# Exploring a minibinder against phosphoribosylglycinamide formyltransferase

The starting design is a helical, 77-residue minibinder that lays its second helix against phosphoribosylglycinamide formyltransferase from Pseudomonadota. All structures and binding changes here are computed from modelled interfaces, not measured.

Target sequence: MTRKIKTAILISGRGSNMQALIKASLDSDFPAQIVLVLSNKADATGLKFAEQNDIATAVIEHKKFANRQDFDQKIDEVLQSYQVELVCLAGFMRILSPQLVKKWHKKMINIHPSLLPNFKGANAVLDALNAQVKITGCTTHFVSEEVDSGEIILQSQVIIASDDNLASLSAKILDQEHLIYPHSLKIVCENLLKKI

Starting binder: SAKKAYDKIEKLAKKYGMEKEVNSFVMAFFYEGDDEILEKFFEKLSKKDPFGKELLEKFRKAKDPDSKYEFIKELLK

Backbone model:
Amino acid sequence: MTRKIKTAILISGRGSNMQALIKASLDSDFPAQIVLVLSNKADATGLKFAEQNDIATAVIEHKKFANRQDFDQKIDEVLQSYQVELVCLAGFMRILSPQLVKKWHKKMINIHPSLLPNFKGANAVLDALNAQVKITGCTTHFVSEEVDSGEIILQSQVIIASDDNLASLSAKILDQEHLIYPHSLKIVCENLLKKI
Amino acid sequence: SAKKAYDKIEKLAKKYGMEKEVNSFVMAFFYEGDDEILEKFFEKLSKKDPFGKELLEKFRKAKDPDSKYEFIKELLK
């Protein structure tokens, strides 16, 4: 039996990237085992998808905590209780504390809808449209203390057609995200397994 | 057709100064934003335009989250 990396996925909503990661993990040779899906919102519809696939879920509502550090400490406690070795951010809409990010250094990954370092920040797809560039894309990367600035894992290019709008470009980018995020998870897990 | 619906939403957003709201709506749908943002967009548009009232009615009529998702997915094609 081949050892797998115990992986948690953090969401805030429907979790389409989470769904792509879970689907990829169903392959018996995939090097990650998804052991937890964690949401900061009890009504995140992605929790239902996780439960339908027999994956444990947890809800940690940020509004119940006086500060970010206490919220993040609770996240870390729950991650530890499931023996999580790797964290995937998949539409998790909370900025994590520097302390949590530092503890999970090179063990926390994210995806961003641009070709980093271009178009950092929350408006990446719209900014690419407004810049009138011909090519944008998506980037998987390790999470660092500086937002959208960690080591790049993979990128995929998306051509911006002259008739693209925010919705059509977002759909094209998200399709590529669903391909490169599972691939990036595989790469990171394979590298972790080599160190064990 | 479905393509005309989103073009109409964008035109109405420009008309009523709601460009930021439509951008938030689209990003919430594609990038795991708060489902509350989706309904609030329809609510704001419904206060300004009969098309918004139509969309809000259809959205609320969809009985579960999967049906609501499919409604918006079709709307944004």

The binder's N23, V26, M27 and F30 line a target surface that includes L126, L166, A167 and L174, with Y6 and L76 alongside. Binder Y31 reaches target E177, and the loop after it meets target R14–S16 and K41. In binder helix 5, P65 and Y69 rest against target T45 and R14.

Each round mutates the baseline, the best design so far.

## 1. P65L

What happens when leucine replaces the proline in binder helix 5?

Predicted binding is about the same, so the baseline stays. Both side chains rest against target T45, and leucine's extra reach finds no new partner. Binder E32 loses its hydrogen bond to the target's R14 backbone, at no evident cost.

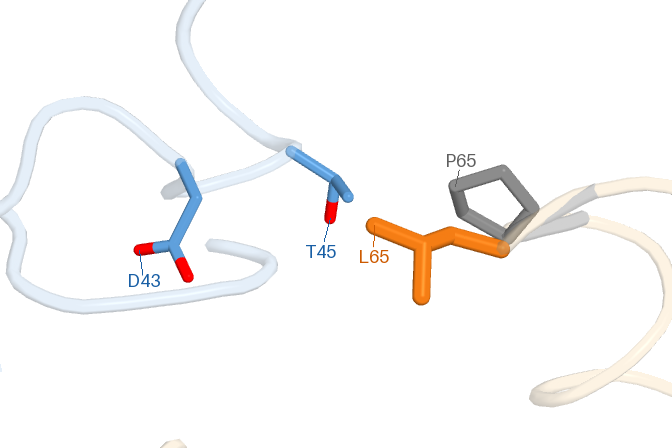
P65L near target D43 and T45, with the old side chain gray, the new one orange and target residues blue. Each close-up shows one of several predicted models, with close polar atoms joined by dashes; a bond that most other predictions lack is treated as absent in the text.

## 2. Y6L

How does leucine compare with tyrosine in binder helix 1?

The mutant is predicted to bind worse and is dropped. Tyrosine lies against target N165 and A167, which leucine only grazes, and binder L76 also loses contact with A167. The ring probably supplies reach that the shorter side chain lacks.

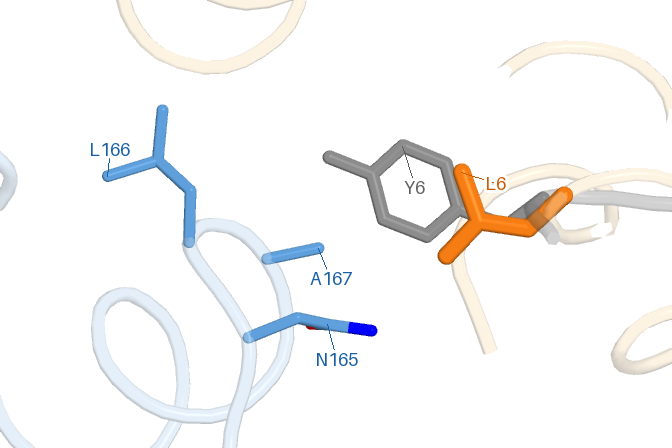
Y6L with target N165, L166 and A167.

## 3. D34Y

What follows from exchanging an acid for an aromatic in the binder's loop?

The result is a predicted loss, and D34 stays. Its salt bridge with target K41 gives way to a glancing contact with T45. Binder E32 gains contact with target M93 but loses its hydrogen bonds to the R14–S16 backbone, suggesting that the aspartate helps position the whole loop.

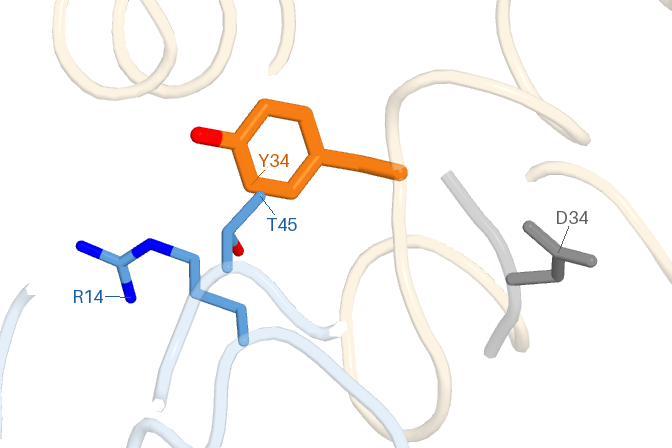
D34Y with target R14 and T45, the old binder laid onto the new pose.

## 4. F29K

What does lysine do in place of this phenylalanine in binder helix 2?

The design is predicted to bind far worse and is discarded. F29 has no lasting contact with the target, yet the mutant cannot be placed reliably. Interface contacts do not explain this, though the ring may support the binder's own fold.

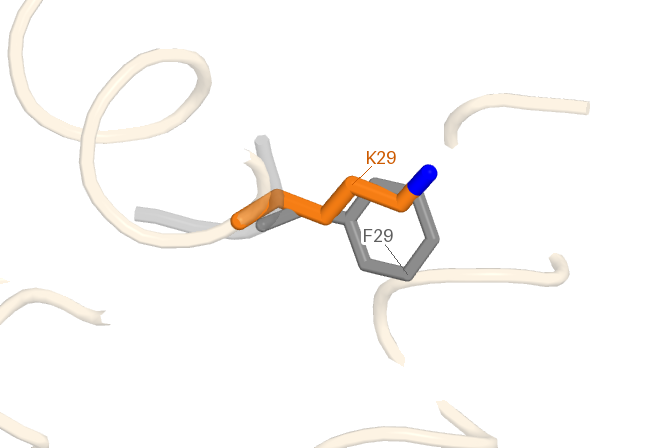
F29K, with no target residue close enough to draw.

## 5. Y31N

How does a small amide fare at the end of binder helix 2?

Y31N is predicted to bind better and becomes the baseline. Tyrosine touches target P113 and L174 and hydrogen-bonds to E177, whereas asparagine sits against M93. Binder M27 shifts from target L166 to N123. Binder E32 trades its G91 contact and its earlier R14 bond for backbone-to-backbone hydrogen bonds with target G13 and R14. The smaller residue may let its neighbours settle more comfortably.

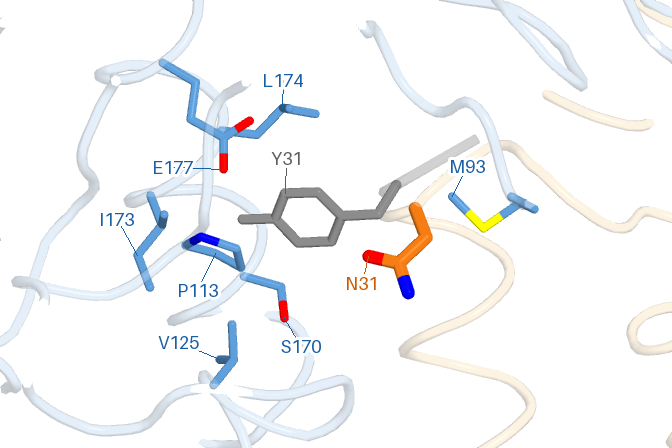
Y31N among target M93, P113, V125, S170, I173, L174 and E177.

## 6. N23H

What is the effect of histidine earlier in the same helix?

This mutant is predicted to bind more weakly, so N23 stays. Asparagine touches both target L126 and L166, while histidine keeps only L166. Binder M27 moves from target N123 to V125 and L166. The rigid ring may fit between the leucines less well than the compact amide.

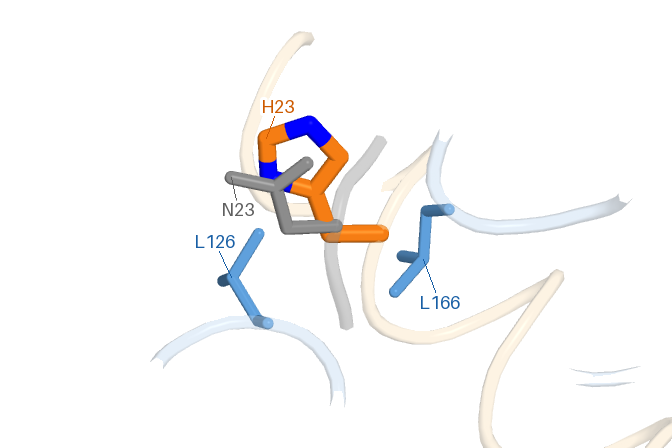
N23H beside target L126 and L166.

## 7. G33A

What comes of adding a methyl group to the binder's loop?

It brings a predicted gain, and the baseline now carries Y31N and G33A. Glycine's backbone hydrogen bond to target K41 disappears, and alanine makes no lasting contact. Binder F30, however, gains contact with target L174. Binder E32 gives up its snug contact with target S16 and its backbone-to-backbone bonds, but recovers its earlier bond to R14. Binder D34 also comes near the like-charged target D43. Alanine restricts backbone motion, so it may help indirectly by steadying the loop.

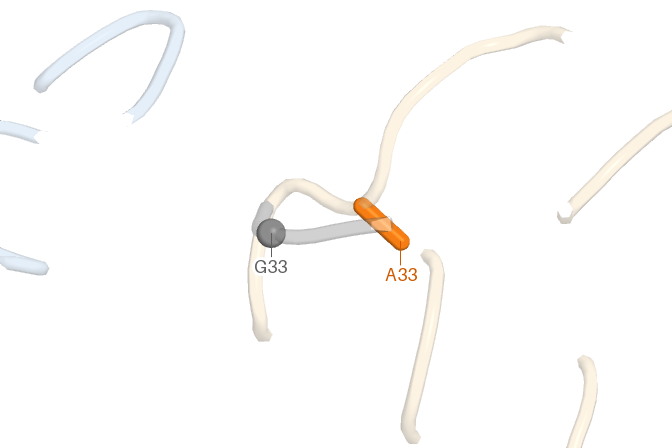
G33A with the old binder laid onto the new pose and no target residue close enough to draw.

## 8. Y69D

How does an acid in binder helix 5 fare opposite target R14?

Y69D is predicted to bind much more weakly and is set aside. Aspartate keeps tyrosine's contact with R14 and adds a salt bridge, while binder F29 also engages that arginine. But binder D66 loses its own bridge to R14. The new acid seems merely to displace an existing partner, while sacrificing a broad ring suited to arginine's flat end.

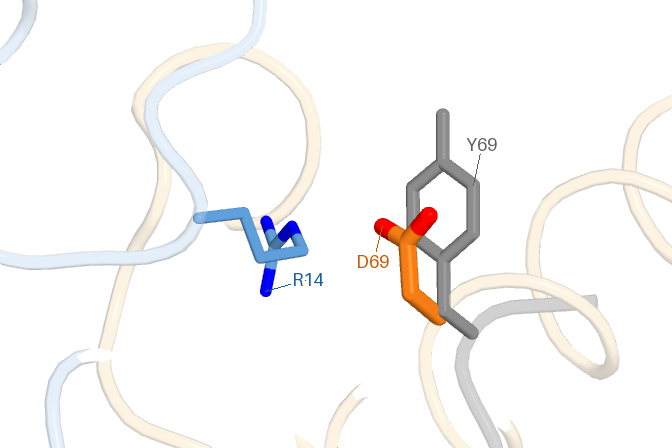
Y69D beside target R14.

## 9. E10F

What does phenylalanine do in place of this glutamate in binder helix 1?

Predicted binding is essentially unchanged, and E10 stays. Glutamate only brushes target N165, and phenylalanine finds no consistent partner. Binder M27 exchanges target L126 for V125 and L166. Position 10 appears too peripheral for added hydrophobic surface to matter.

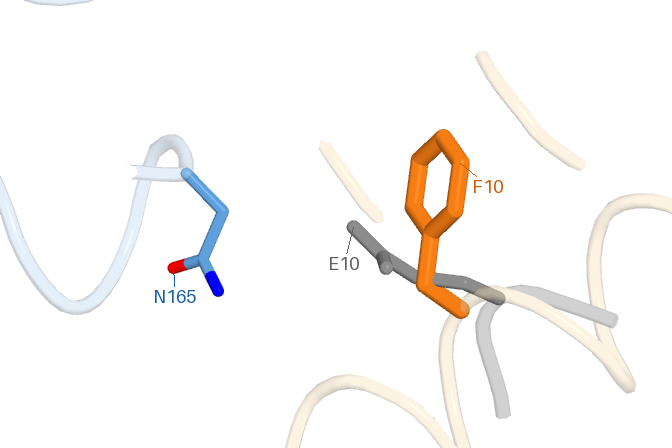
E10F near target N165.

## 10. F30L

How does leucine compare with the ring at position 30 of binder helix 2?

It gives a large predicted loss, so F30 remains. Phenylalanine spans target A167, S170, A171 and L174, whereas the leucine mutant has no dependable placement. Hydrophobicity alone seems insufficient: these mostly small target residues probably leave room for a broad ring.

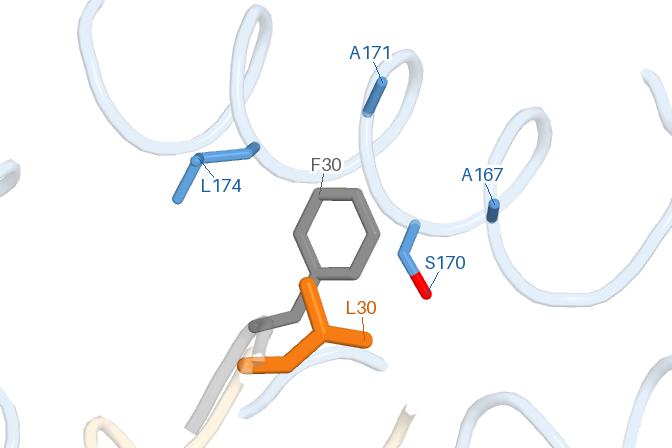
F30L with target A167, S170, A171 and L174.

## 11. P65L

What does this helix 5 mutation do on the current baseline?

This time the design is predicted to bind far worse, and proline stays. Leucine again touches target T45, and binder M27 gains target L166, but binder D66 loses its salt bridge to R14. That bridge is absent from the starting interface, which may explain why the same mutation is neutral in round 1.

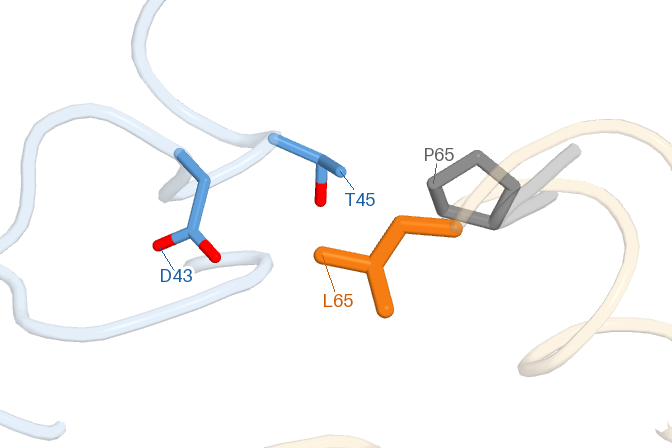
P65L on the current baseline, near target D43 and T45.

## 12. F30N

What happens with asparagine at binder position 30?

Another large predicted loss follows, and the mutation is dropped. Phenylalanine's contacts from target A167 to L174 give way to an uncertain pose. Polar asparagine and nonpolar leucine fare alike, which points to the ring's size and shape.

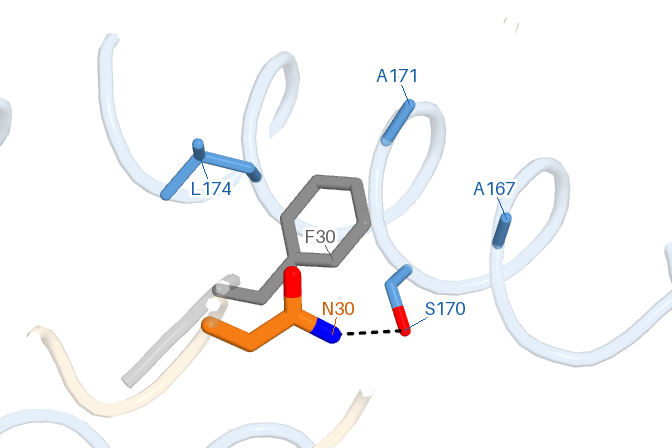
F30N with target A167, S170, A171 and L174.

## 13. Y69E

How does the longer acid behave at binder position 69?

It too is predicted to bind far worse, leaving Y69 in place. Glutamate touches target R14 and forms a salt bridge, while binder D66 again loses its own. With either acid, the charge pairing apparently just changes hands and cannot make up for the missing ring.

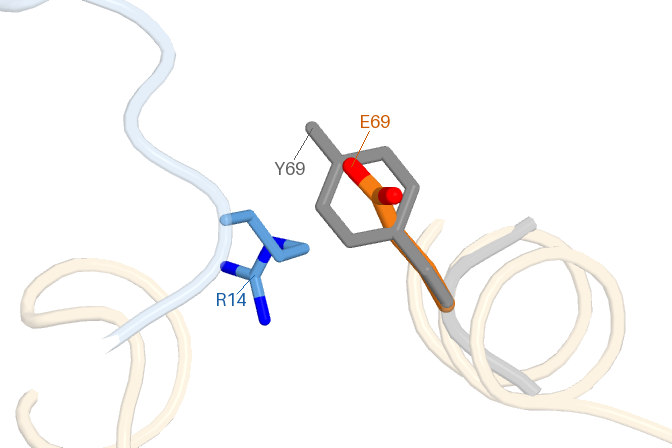
Y69E beside target R14.

## 14. V26L

What does a slightly larger hydrophobic residue do in the middle of binder helix 2?

V26L is predicted to bind much more weakly and is not kept. Like valine, leucine touches target L166 and A167. Binder E32 gains contact with target G15, but M27 slips from target L126 to L166, and F30 loses target L174. The extra bulk probably nudges the helix out of its seat.

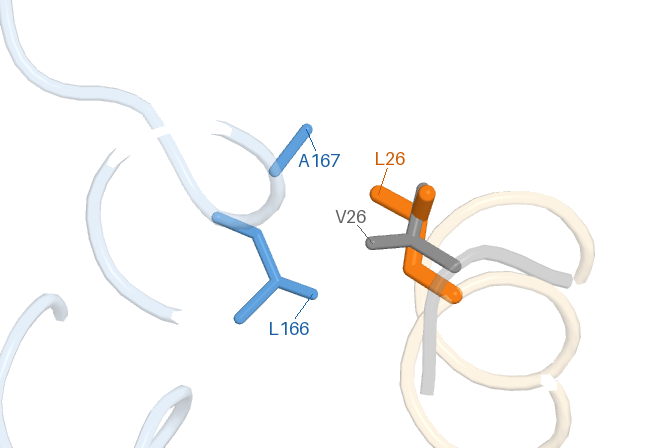
V26L against target L166 and A167.

## 15. N31Y

What happens when tyrosine returns to binder position 31, now with A33 present?

The outcome is a large predicted loss, so asparagine stays. N31 only skims target M93, while tyrosine regains target P113 and the hydrogen bond to E177. Binder E32 gains target G13 and G15, but M27 moves from target L126 to L166, and F30 loses target L174. As in round 5, tyrosine's own contacts seem to come at its neighbours' expense.

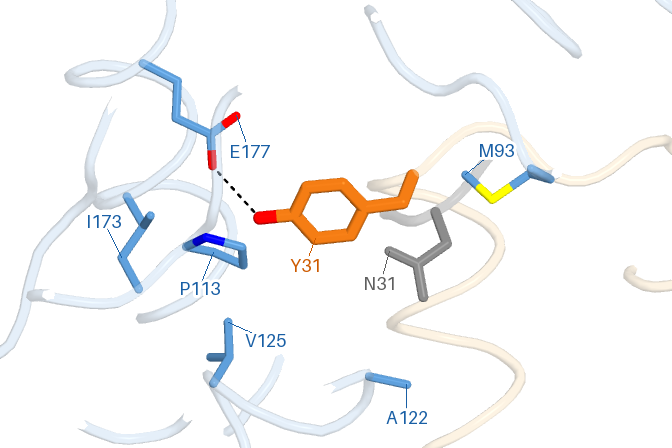
N31Y among target M93, P113, A122, V125, I173 and E177.

## What this target wants

The best design carries Y31N and G33A. It has a confidently modelled interface and is predicted to bind far more tightly than the start.

Final binder: SAKKAYDKIEKLAKKYGMEKEVNSFVMAFFNEADDEILEKFFEKLSKKDPFGKELLEKFRKAKDPDSKYEFIKELLK

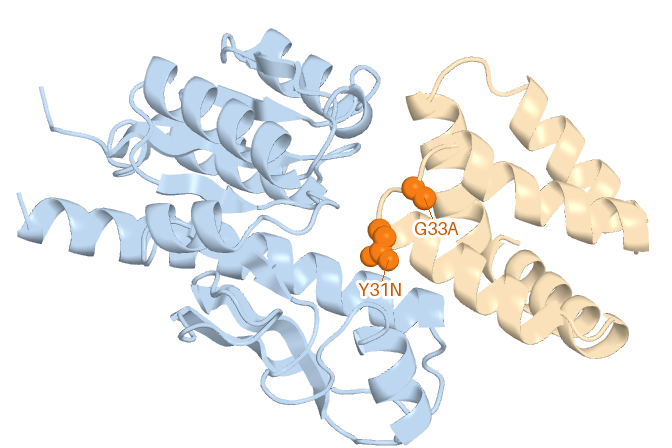
The final complex, with the target pale blue, the binder pale orange and side chains that differ from the start as orange spheres.

The predictions favor a broad ring at binder position 30 over target A167–L174, flanked by compact V26 and N23, with M27 against target N123 and L126. Binder Y6 and L76 complete the cover of target A167.

In the binder's loop, they favor keeping E32 hydrogen-bonded to the target's R14–S16 backbone and an acidic D34 paired with target K41. Nearby, asparagine at 31 and alanine at 33 are preferred despite making little contact. Target R14 is best served by the binder's aromatic Y69 and acidic D66, with proline retained at 65.

The predictions argue against extra bulk at binder positions 23, 26 and 31, smaller side chains at 6 and 30, an acid at 69, and lysine in place of F29. A new hydrogen bond or salt bridge offers no assured gain when it unsettles the contacts around it.